Engineer: The residue that stands out at this site is a leucine set between two glycines in a loop, with three binder side chains resting against it. The target is a MaoC family dehydratase from an unclassified Saccharopolyspora, possibly just one domain.

Target sequence: MTEAGEQLPEHRIGPVSAEKMKTMSALMRDANPIHFDESAVRALGLGERVINQGPLNQAYVLDMLSRWAGGADRVRGVRLRYLGTVFAGDHLCARGTVREVADEEGRRVAICDVQLDVLGGRTVLSGTATVLLEENR

Starting nanobody, numbered sequentially along the chain: QVQLVESGGGLVQAGGSLRLSCGASGTDFFPILMGWYRQASGKQRELVASIAEEGTTRYADSVKGRFTISRDNAKNTVYLQMNSLKPEDTAVYYCKALTLEWTPLYEYWGQGTQVTVSS

The predicted pose of the binder on its target:
Amino acid sequence: MTEAGEQLPEHRIGPVSAEKMKTMSALMRDANPIHFDESAVRALGLGERVINQGPLNQAYVLDMLSRWAGGADRVRGVRLRYLGTVFAGDHLCARGTVREVADEEGRRVAICDVQLDVLGGRTVLSGTATVLLEENR
Amino acid sequence: QVQLVESGGGLVQAGGSLRLSCGASGTDFFPILMGWYRQASGKQRELVASIAEEGTTRYADSVKGRFTISRDNAKNTVYLQMNSLKPEDTAVYYCKALTLEWTPLYEYWGQGTQVTVSS
Repeated sequence: MTEAGEQLPEHRIGPVSAEKMKTMSALMRDANPIHFDESAVRALGLGERVINQGPLNQAYVLDMLSRWAGGADRVRGVRLRYLGTVFAGDHLCARGTVREVADEEGRRVAICDVQLDVLGGRTVLSGTATVLLEENR
Repeated sequence: QVQLVESGGGLVQAGGSLRLSCGASGTDFFPILMGWYRQASGKQRELVASIAEEGTTRYADSVKGRFTISRDNAKNTVYLQMNSLKPEDTAVYYCKALTLEWTPLYEYWGQGTQVTVSS
């Protein structure tokens, strides 16, 4: 049975691909050049490497949650706060811990603390998620 | 939503030093870049120094070697140490923050603090 203190299976990502950022900018119609133009990143004083889109960073956490829950439809909510920048070439790890398990209309719901880390570096996202547990979990 | 509050300005003799501070407040605020701009009377606002969340810095040529920018990411606070001040450094100094969450890039500005360098 799922209990408070349980660690979610880690989800490792990387290296973050500058080519995928270009594709995602086109698909999302996101014209912000920091996602695909190193000259723009330098001109703004943001460093040397292109910067990953916020929604992609969030999706890595959602992927971890969806795999653990047994389906994306069981991820009932996520609130994330940005704490750092993700650059092309970074290696990431999404992590989570069950904070508590509550009963909601006869179904078990896990409240999780979640985060996204740059390996060898810092936490770049943190927050909470609500996951509907499968029966017998 | 976000407020930037500058402090540390004032009157100083040429050759002296000042330290400017700018604190940011507001929920869900993550500045990927913070910095200082200045505007002298009758002139356009110009970049003085900026510092990215990762620590990358930029300086105007006119202040290199004299000014040092730093930031405390835990407090969302940026500092400008200004040494060897000259009368031409006299200006209103504005704090700027640039944010990128999952929305368009937004700029926030403080109300400014006066720096006056006398001969």

Analyst: That leucine is the target's L46. Every structure and outcome here is computed rather than measured, so any of them may be mistaken.

Engineer: Take F29->R, F30->L and L105->F. In CDR1, F29 grazes target R81 and F30 lies against target Y82, L83 and G84. In CDR3, L105 brushes target N32 and L44. Is predicted binding worse or better?

Analyst: Worse, as predicted, so the start remains the working design. The variant has no reliable placement. Losing both CDR1 rings may matter, but the three effects cannot be separated.

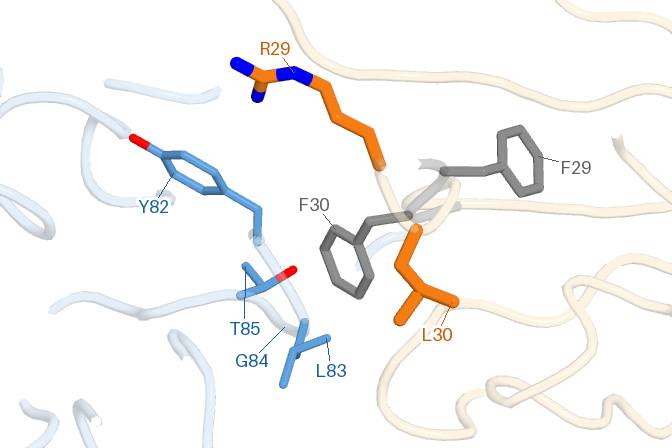
F30->L and F29->R near target Y82 to T85, with old side chains gray, new ones orange and target residues blue. Here and below, any dashes link polar atoms that lie close in one sampled model; the text counts only contacts that most of the models share.

Engineer: Do T56->Y, R58->K and P104->Q weaken the modelled interaction? In CDR2, T56 touches target G47, while R58 hydrogen-bonds to target A43's backbone and touches G45. P104 has no steady contact.

Analyst: No, the predicted interaction tightens greatly, and this becomes the working design. Y56 covers target G45 through E48 and hydrogen-bonds to E48. K58 bonds to the backbone of target R42 and A43, while Q104 only skims the surface. Glycines leave backbone exposed, which plausibly suits a flat ring, though the credit is shared.

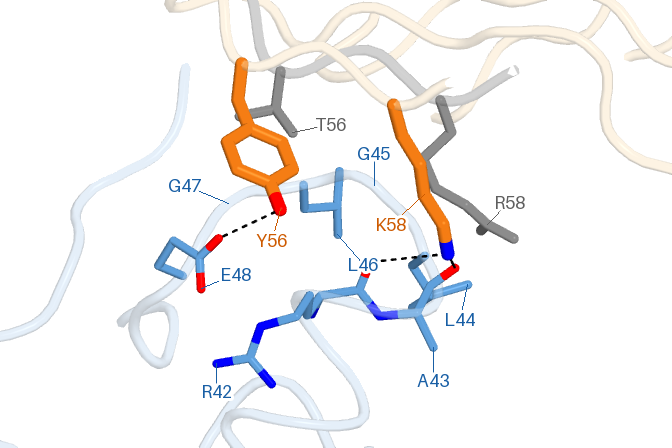
T56->Y and R58->K beside target R42 to E48.

Engineer: Y56->S and K58->R alter those same loop contacts, alongside Q104->P and E101->I, at a position with no steady partner. Is this variant predicted to bind less well?

Analyst: Yes, far less well in the prediction, with no dependable pose. Two mutations restore starting residues, and serine probably cannot cover the loop as tyrosine does.

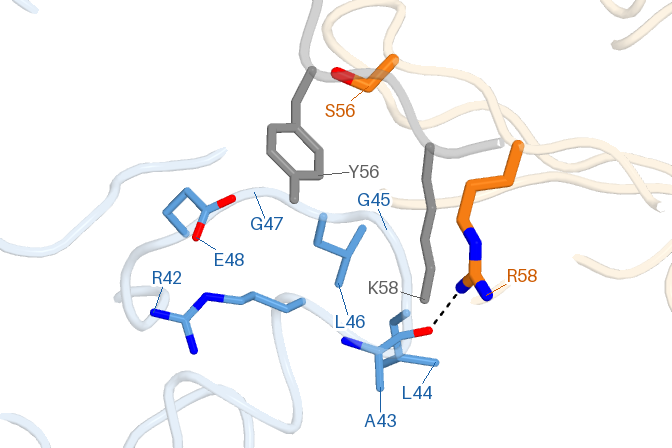
K58->R and Y56->S beside target R42 to E48.

Engineer: What about F29->Y, F30->V and E54->R? F29 now has no stable contact, F30 rests on target R81 and L83, and CDR2's E54 on target F87 and R122. Worse or better?

Analyst: Better, by prediction, and all three carry forward. R54 keeps the F87 contact, bonds to target T85's backbone and forms a salt bridge with target D90, an acid that glutamate would tend to repel. Y29 meets target Y82, and V30 pairs with its backbone. Either region could supply the gain.

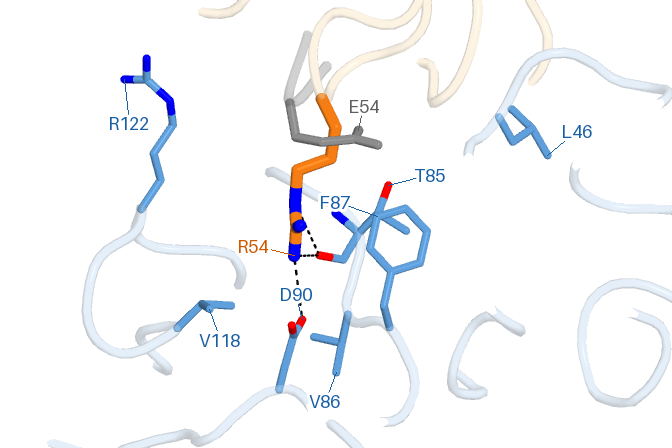
E54->R near target T85, F87, D90 and R122.

Engineer: Consider P31->F, I32->A, A52->G and T99->R. The binder's I32 and A52 both press on target L46, while P31 and T99 hold no lasting contact. Does the computed interaction weaken?

Analyst: No, it is predicted to tighten, giving a new working design. R99 in CDR3 hydrogen-bonds to target Y82's backbone. A32 and G52 only graze L46, and F31 finds no partner. V30 now pairs with target L83's backbone, and Y29 shifts onto L83. The smaller residues may let the loops settle differently.

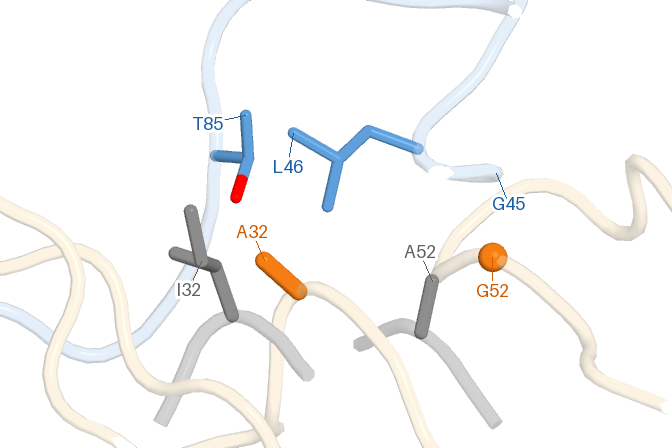
I32->A and A52->G near target G45, L46 and T85.

Engineer: Would a variant with Y29->M, E53->T and L100->M be expected to bind less well? Y29 leans on target L83. E53 lies on target G84 and T85, bonding to T85's side chain and backbone. L100 lightly touches target I34, I51, Y82 and T85.

Analyst: Yes, predicted binding falls sharply, and no clear pose emerges. Threonine may be too short to keep E53's hydrogen bonds, though either methionine could contribute.

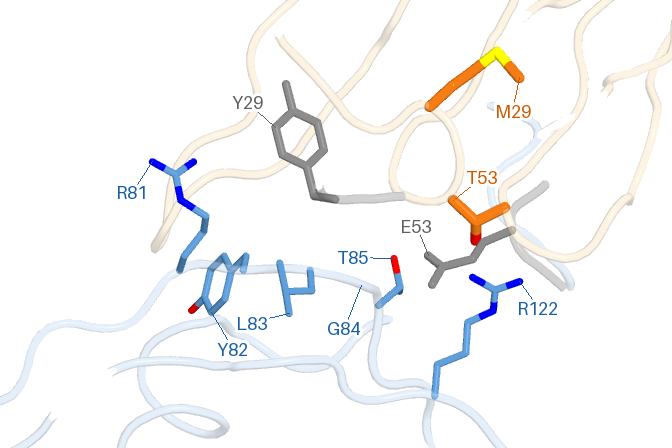
E53->T and Y29->M near target R81 to T85 and R122.

Engineer: Take L33->M, R54->T, W102->Y and L105->Y. L33 touches target G45, R54 holds target T85, F87 and D90, and L105 grazes target L44 and L46. W102 sits against target G54, P55, Q58 and Y82, pairing backbones with G54. Worse or better?

Analyst: Worse in the model. T54 loses the salt bridge and hydrogen bond, and Y102 keeps most of tryptophan's contacts but misses target Q58. M33 still touches target G45, and Y105 brushes target N32. Shorter reach at binder positions 54 and 102 is a likely cost.

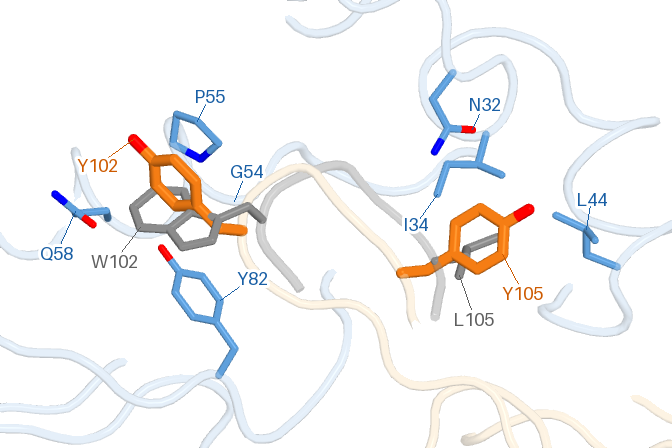
W102->Y and L105->Y near target N32, L44, P55, Q58 and Y82.

Engineer: Do A32->G, G52->S and Y56->K weaken the predicted interaction? A32 skims target L46 and T85, G52 skims target G45 and L46, and Y56 spans target R42, G45, G47 and E48.

Analyst: Yes, the predicted weakening is large. G32 and S52 remain marginal contacts. K56 gains a salt bridge with target E48 but gives up the rest of the loop, and the binder's K58 and R99 lose their hydrogen bonds. One charge pair seems a poor substitute for broad coverage.

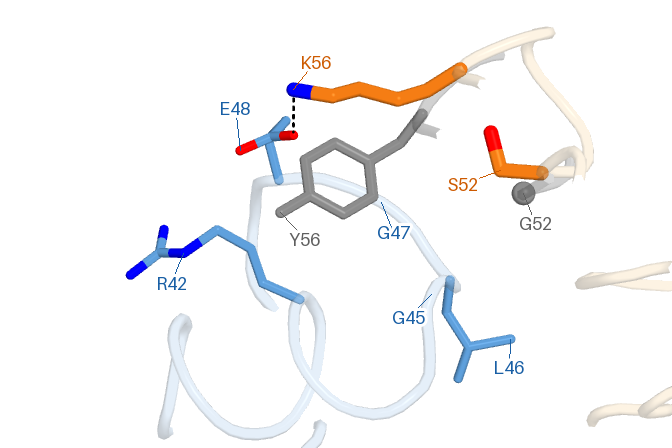
Y56->K and G52->S near target R42 and G45 to E48.

Engineer: Is a variant with K58->N, W102->G and Q104->P predicted to bind less well? K58 holds target A43's backbone and G45, W102 fills its spot by target P55, and Q104 has no steady partner.

Analyst: Yes, much less well, by prediction. N58 loses contact, G102 barely meets target Y82, and P104 stays unengaged. Binder R99 and T103 also lose hydrogen bonds, to target Y82 and N32. The tryptophan may brace CDR3 as well as burying surface.

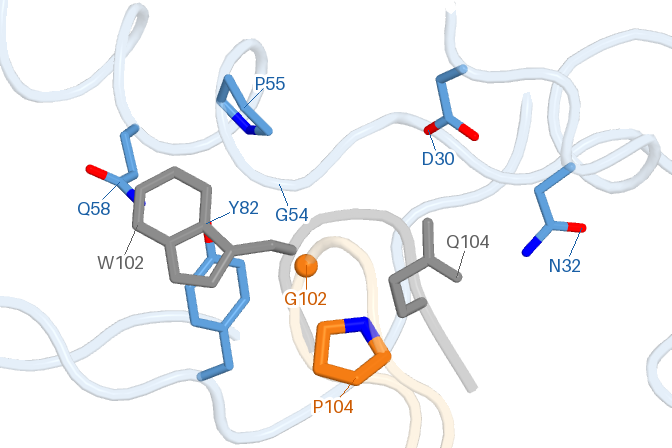
W102->G and Q104->P near target D30, N32, P55 and Y82.

Engineer: What about A32->L, R54->V, K58->N and L98->W? A32 and L98 both graze target L46, while R54 bridges to target D90 and K58 bonds to target A43. Worse or better?

Analyst: Far worse, as computed, with no trustworthy placement. Two long, positive side chains disappear while bulk arrives beside L46, and either could be responsible.

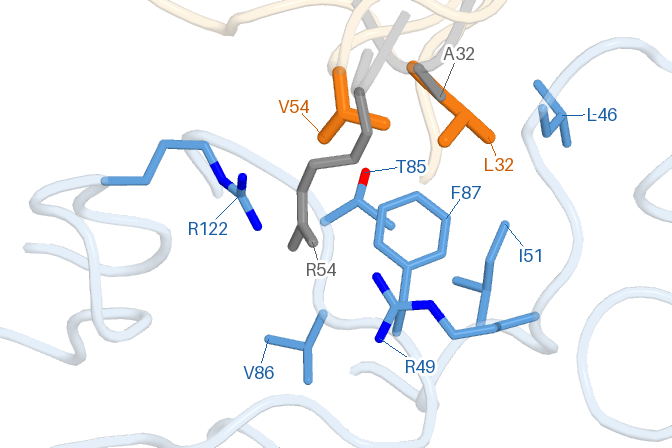
R54->V and A32->L near target L46, T85 and F87.

Engineer: Do V30->E, R54->H and W102->I weaken the modelled interaction? V30 pairs with target L83 and touches R122, R54 reaches target D90, and W102 lies on target P55 and its neighbours.

Analyst: Yes, heavily, according to the prediction, and the pose is uncertain. Histidine lacks arginine's reach and dependable charge, and isoleucine lacks tryptophan's broad face. Those losses could hide any effect of E30.

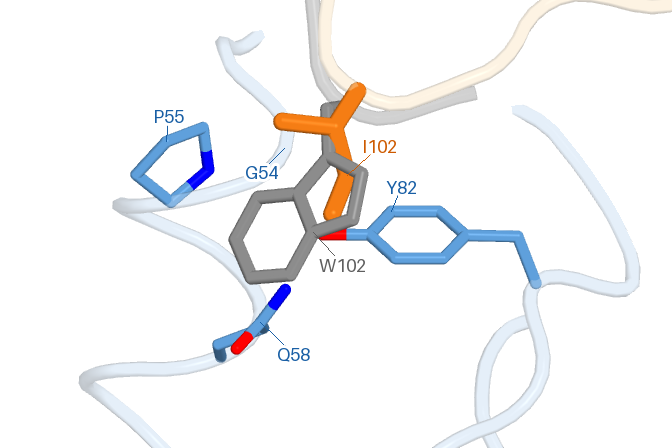
W102->I near target G54, P55, Q58 and Y82.

Engineer: R54->N, Y56->D and K58->W all fall in CDR2, at the residues meeting target D90, the G45 to E48 loop and A43, respectively. Would this variant be predicted to bind less well?

Analyst: Yes, it is expected to bind far less well, and it finds no convincing pose. Two positive charges go and an acid arrives near target E48, so an electrostatic mismatch is plausible.

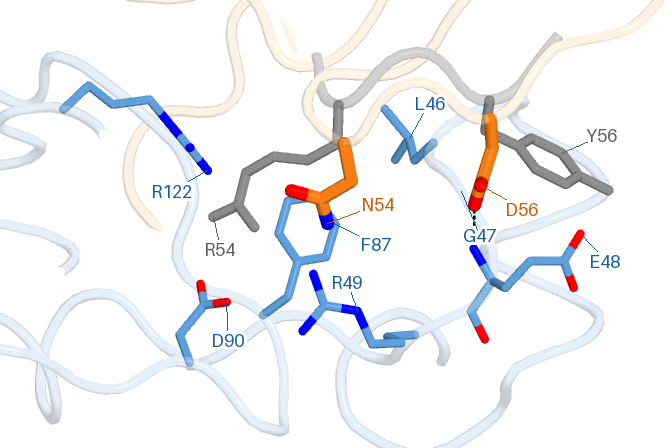
R54->N and Y56->D near target E48, F87 and D90.

Engineer: Consider V30->L, S50->T and G52->R. V30 sits by target L83 and R122, S50 brushes target G45, and G52 brushes target G45 and L46. Worse or better?

Analyst: Much worse in the prediction, without a settled pose. All three add bulk. I suspect arginine most, since even a glycine there already touches the target loop.

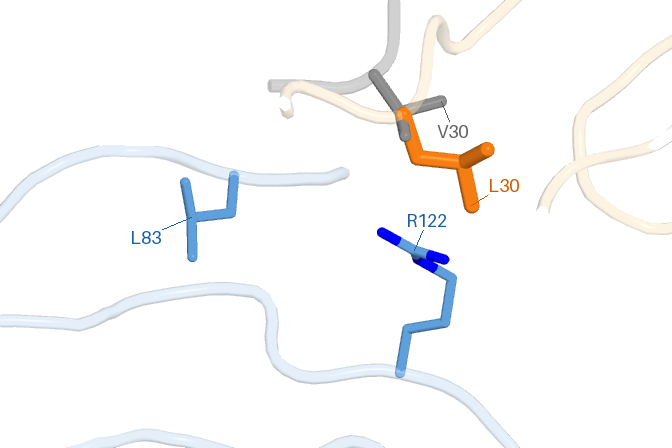
V30->L near target L83 and R122.

Engineer: Do Y29->R, G52->K, Y56->A and R99->Q weaken the computed interaction? Y29 rests on target L83, G52 and Y56 face the target's L46 loop, and R99 bonds to target Y82's backbone.

Analyst: Yes, the modelled loss is large, and no pose is credible. Crowding at binder position 52 and removal of the ring at 56 would both fit the earlier variants, but neither is isolated.

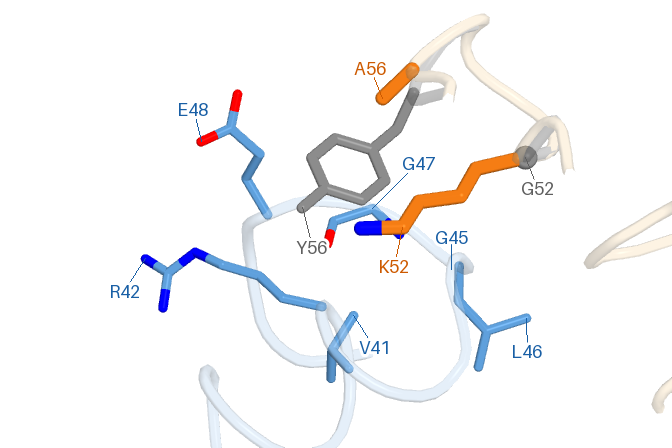
Y56->A and G52->K near target R42 and G45 to E48, with the variant overlaid on the working design's pose.

Engineer: Would a variant with L33->G, W102->G, Q104->P and E107->D be expected to bind less well? L33 touches target G45, W102 covers target G54, P55, Q58 and Y82, and the other two have no steady contacts.

Analyst: Yes, less well, as predicted. G33 grazes target L46, G102 grazes target G54 and Y82, and P104 and D107 stay unengaged. Binder R99 again loses its hydrogen bond. The drop is smaller than when W102->G and Q104->P come with K58->N, hinting that the lysine matters, although other mutations differ too.

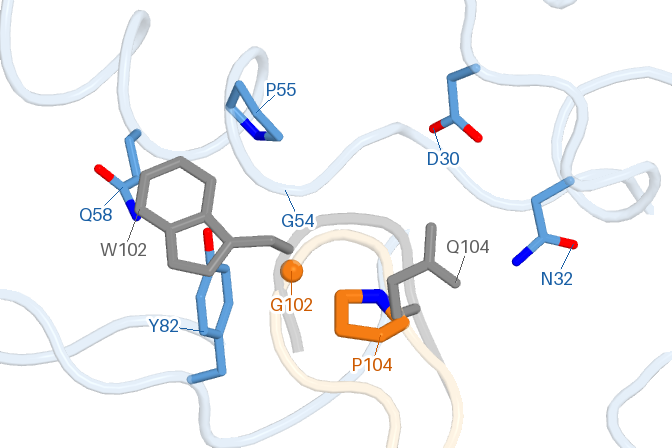
W102->G and Q104->P beside target D30, N32, G54 and Q58.

Engineer: Which design comes out best overall?

Analyst: The working design, carrying F29->Y, F30->V, P31->F, I32->A, A52->G, E54->R, T56->Y, R58->K, T99->R and P104->Q. It has a confidently modelled interface and is predicted to bind far better than the start.

Final sequence: QVQLVESGGGLVQAGGSLRLSCGASGTDYVFALMGWYRQASGKQRELVASIGERGYTKYADSVKGRFTISRDNAKNTVYLQMNSLKPEDTAVYYCKALRLEWTQLYEYWGQGTQVTVSS

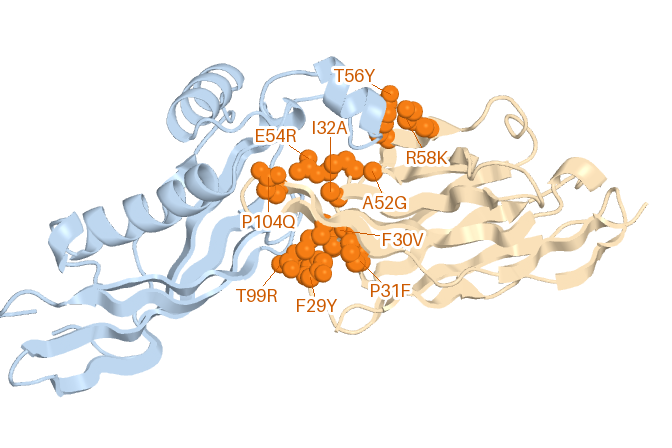
The whole final complex, target pale blue and binder pale orange, with side chains that differ from the start as orange spheres.

Engineer: So what does this target want from a binder?

Analyst: In CDR2, the predictions favor a broad aromatic at 56 over the target's glycine-rich loop, with lysine at 58 reaching target A43's backbone. They also favor glutamate at 53 bonding to target T85, and arginine at 54 reaching target D90. In CDR3, they favor tryptophan at 102 against target P55 and Y82, and arginine at 99 bonding to Y82's backbone. In CDR1, tyrosine at 29 and valine at 30 meet target L83, while D28 forms a salt bridge with target R81.

They disfavor long side chains at binder position 52, loss of the ring at 56, and smaller residues at 54 or 102. Every variant combines mutations, so each preference remains an inference.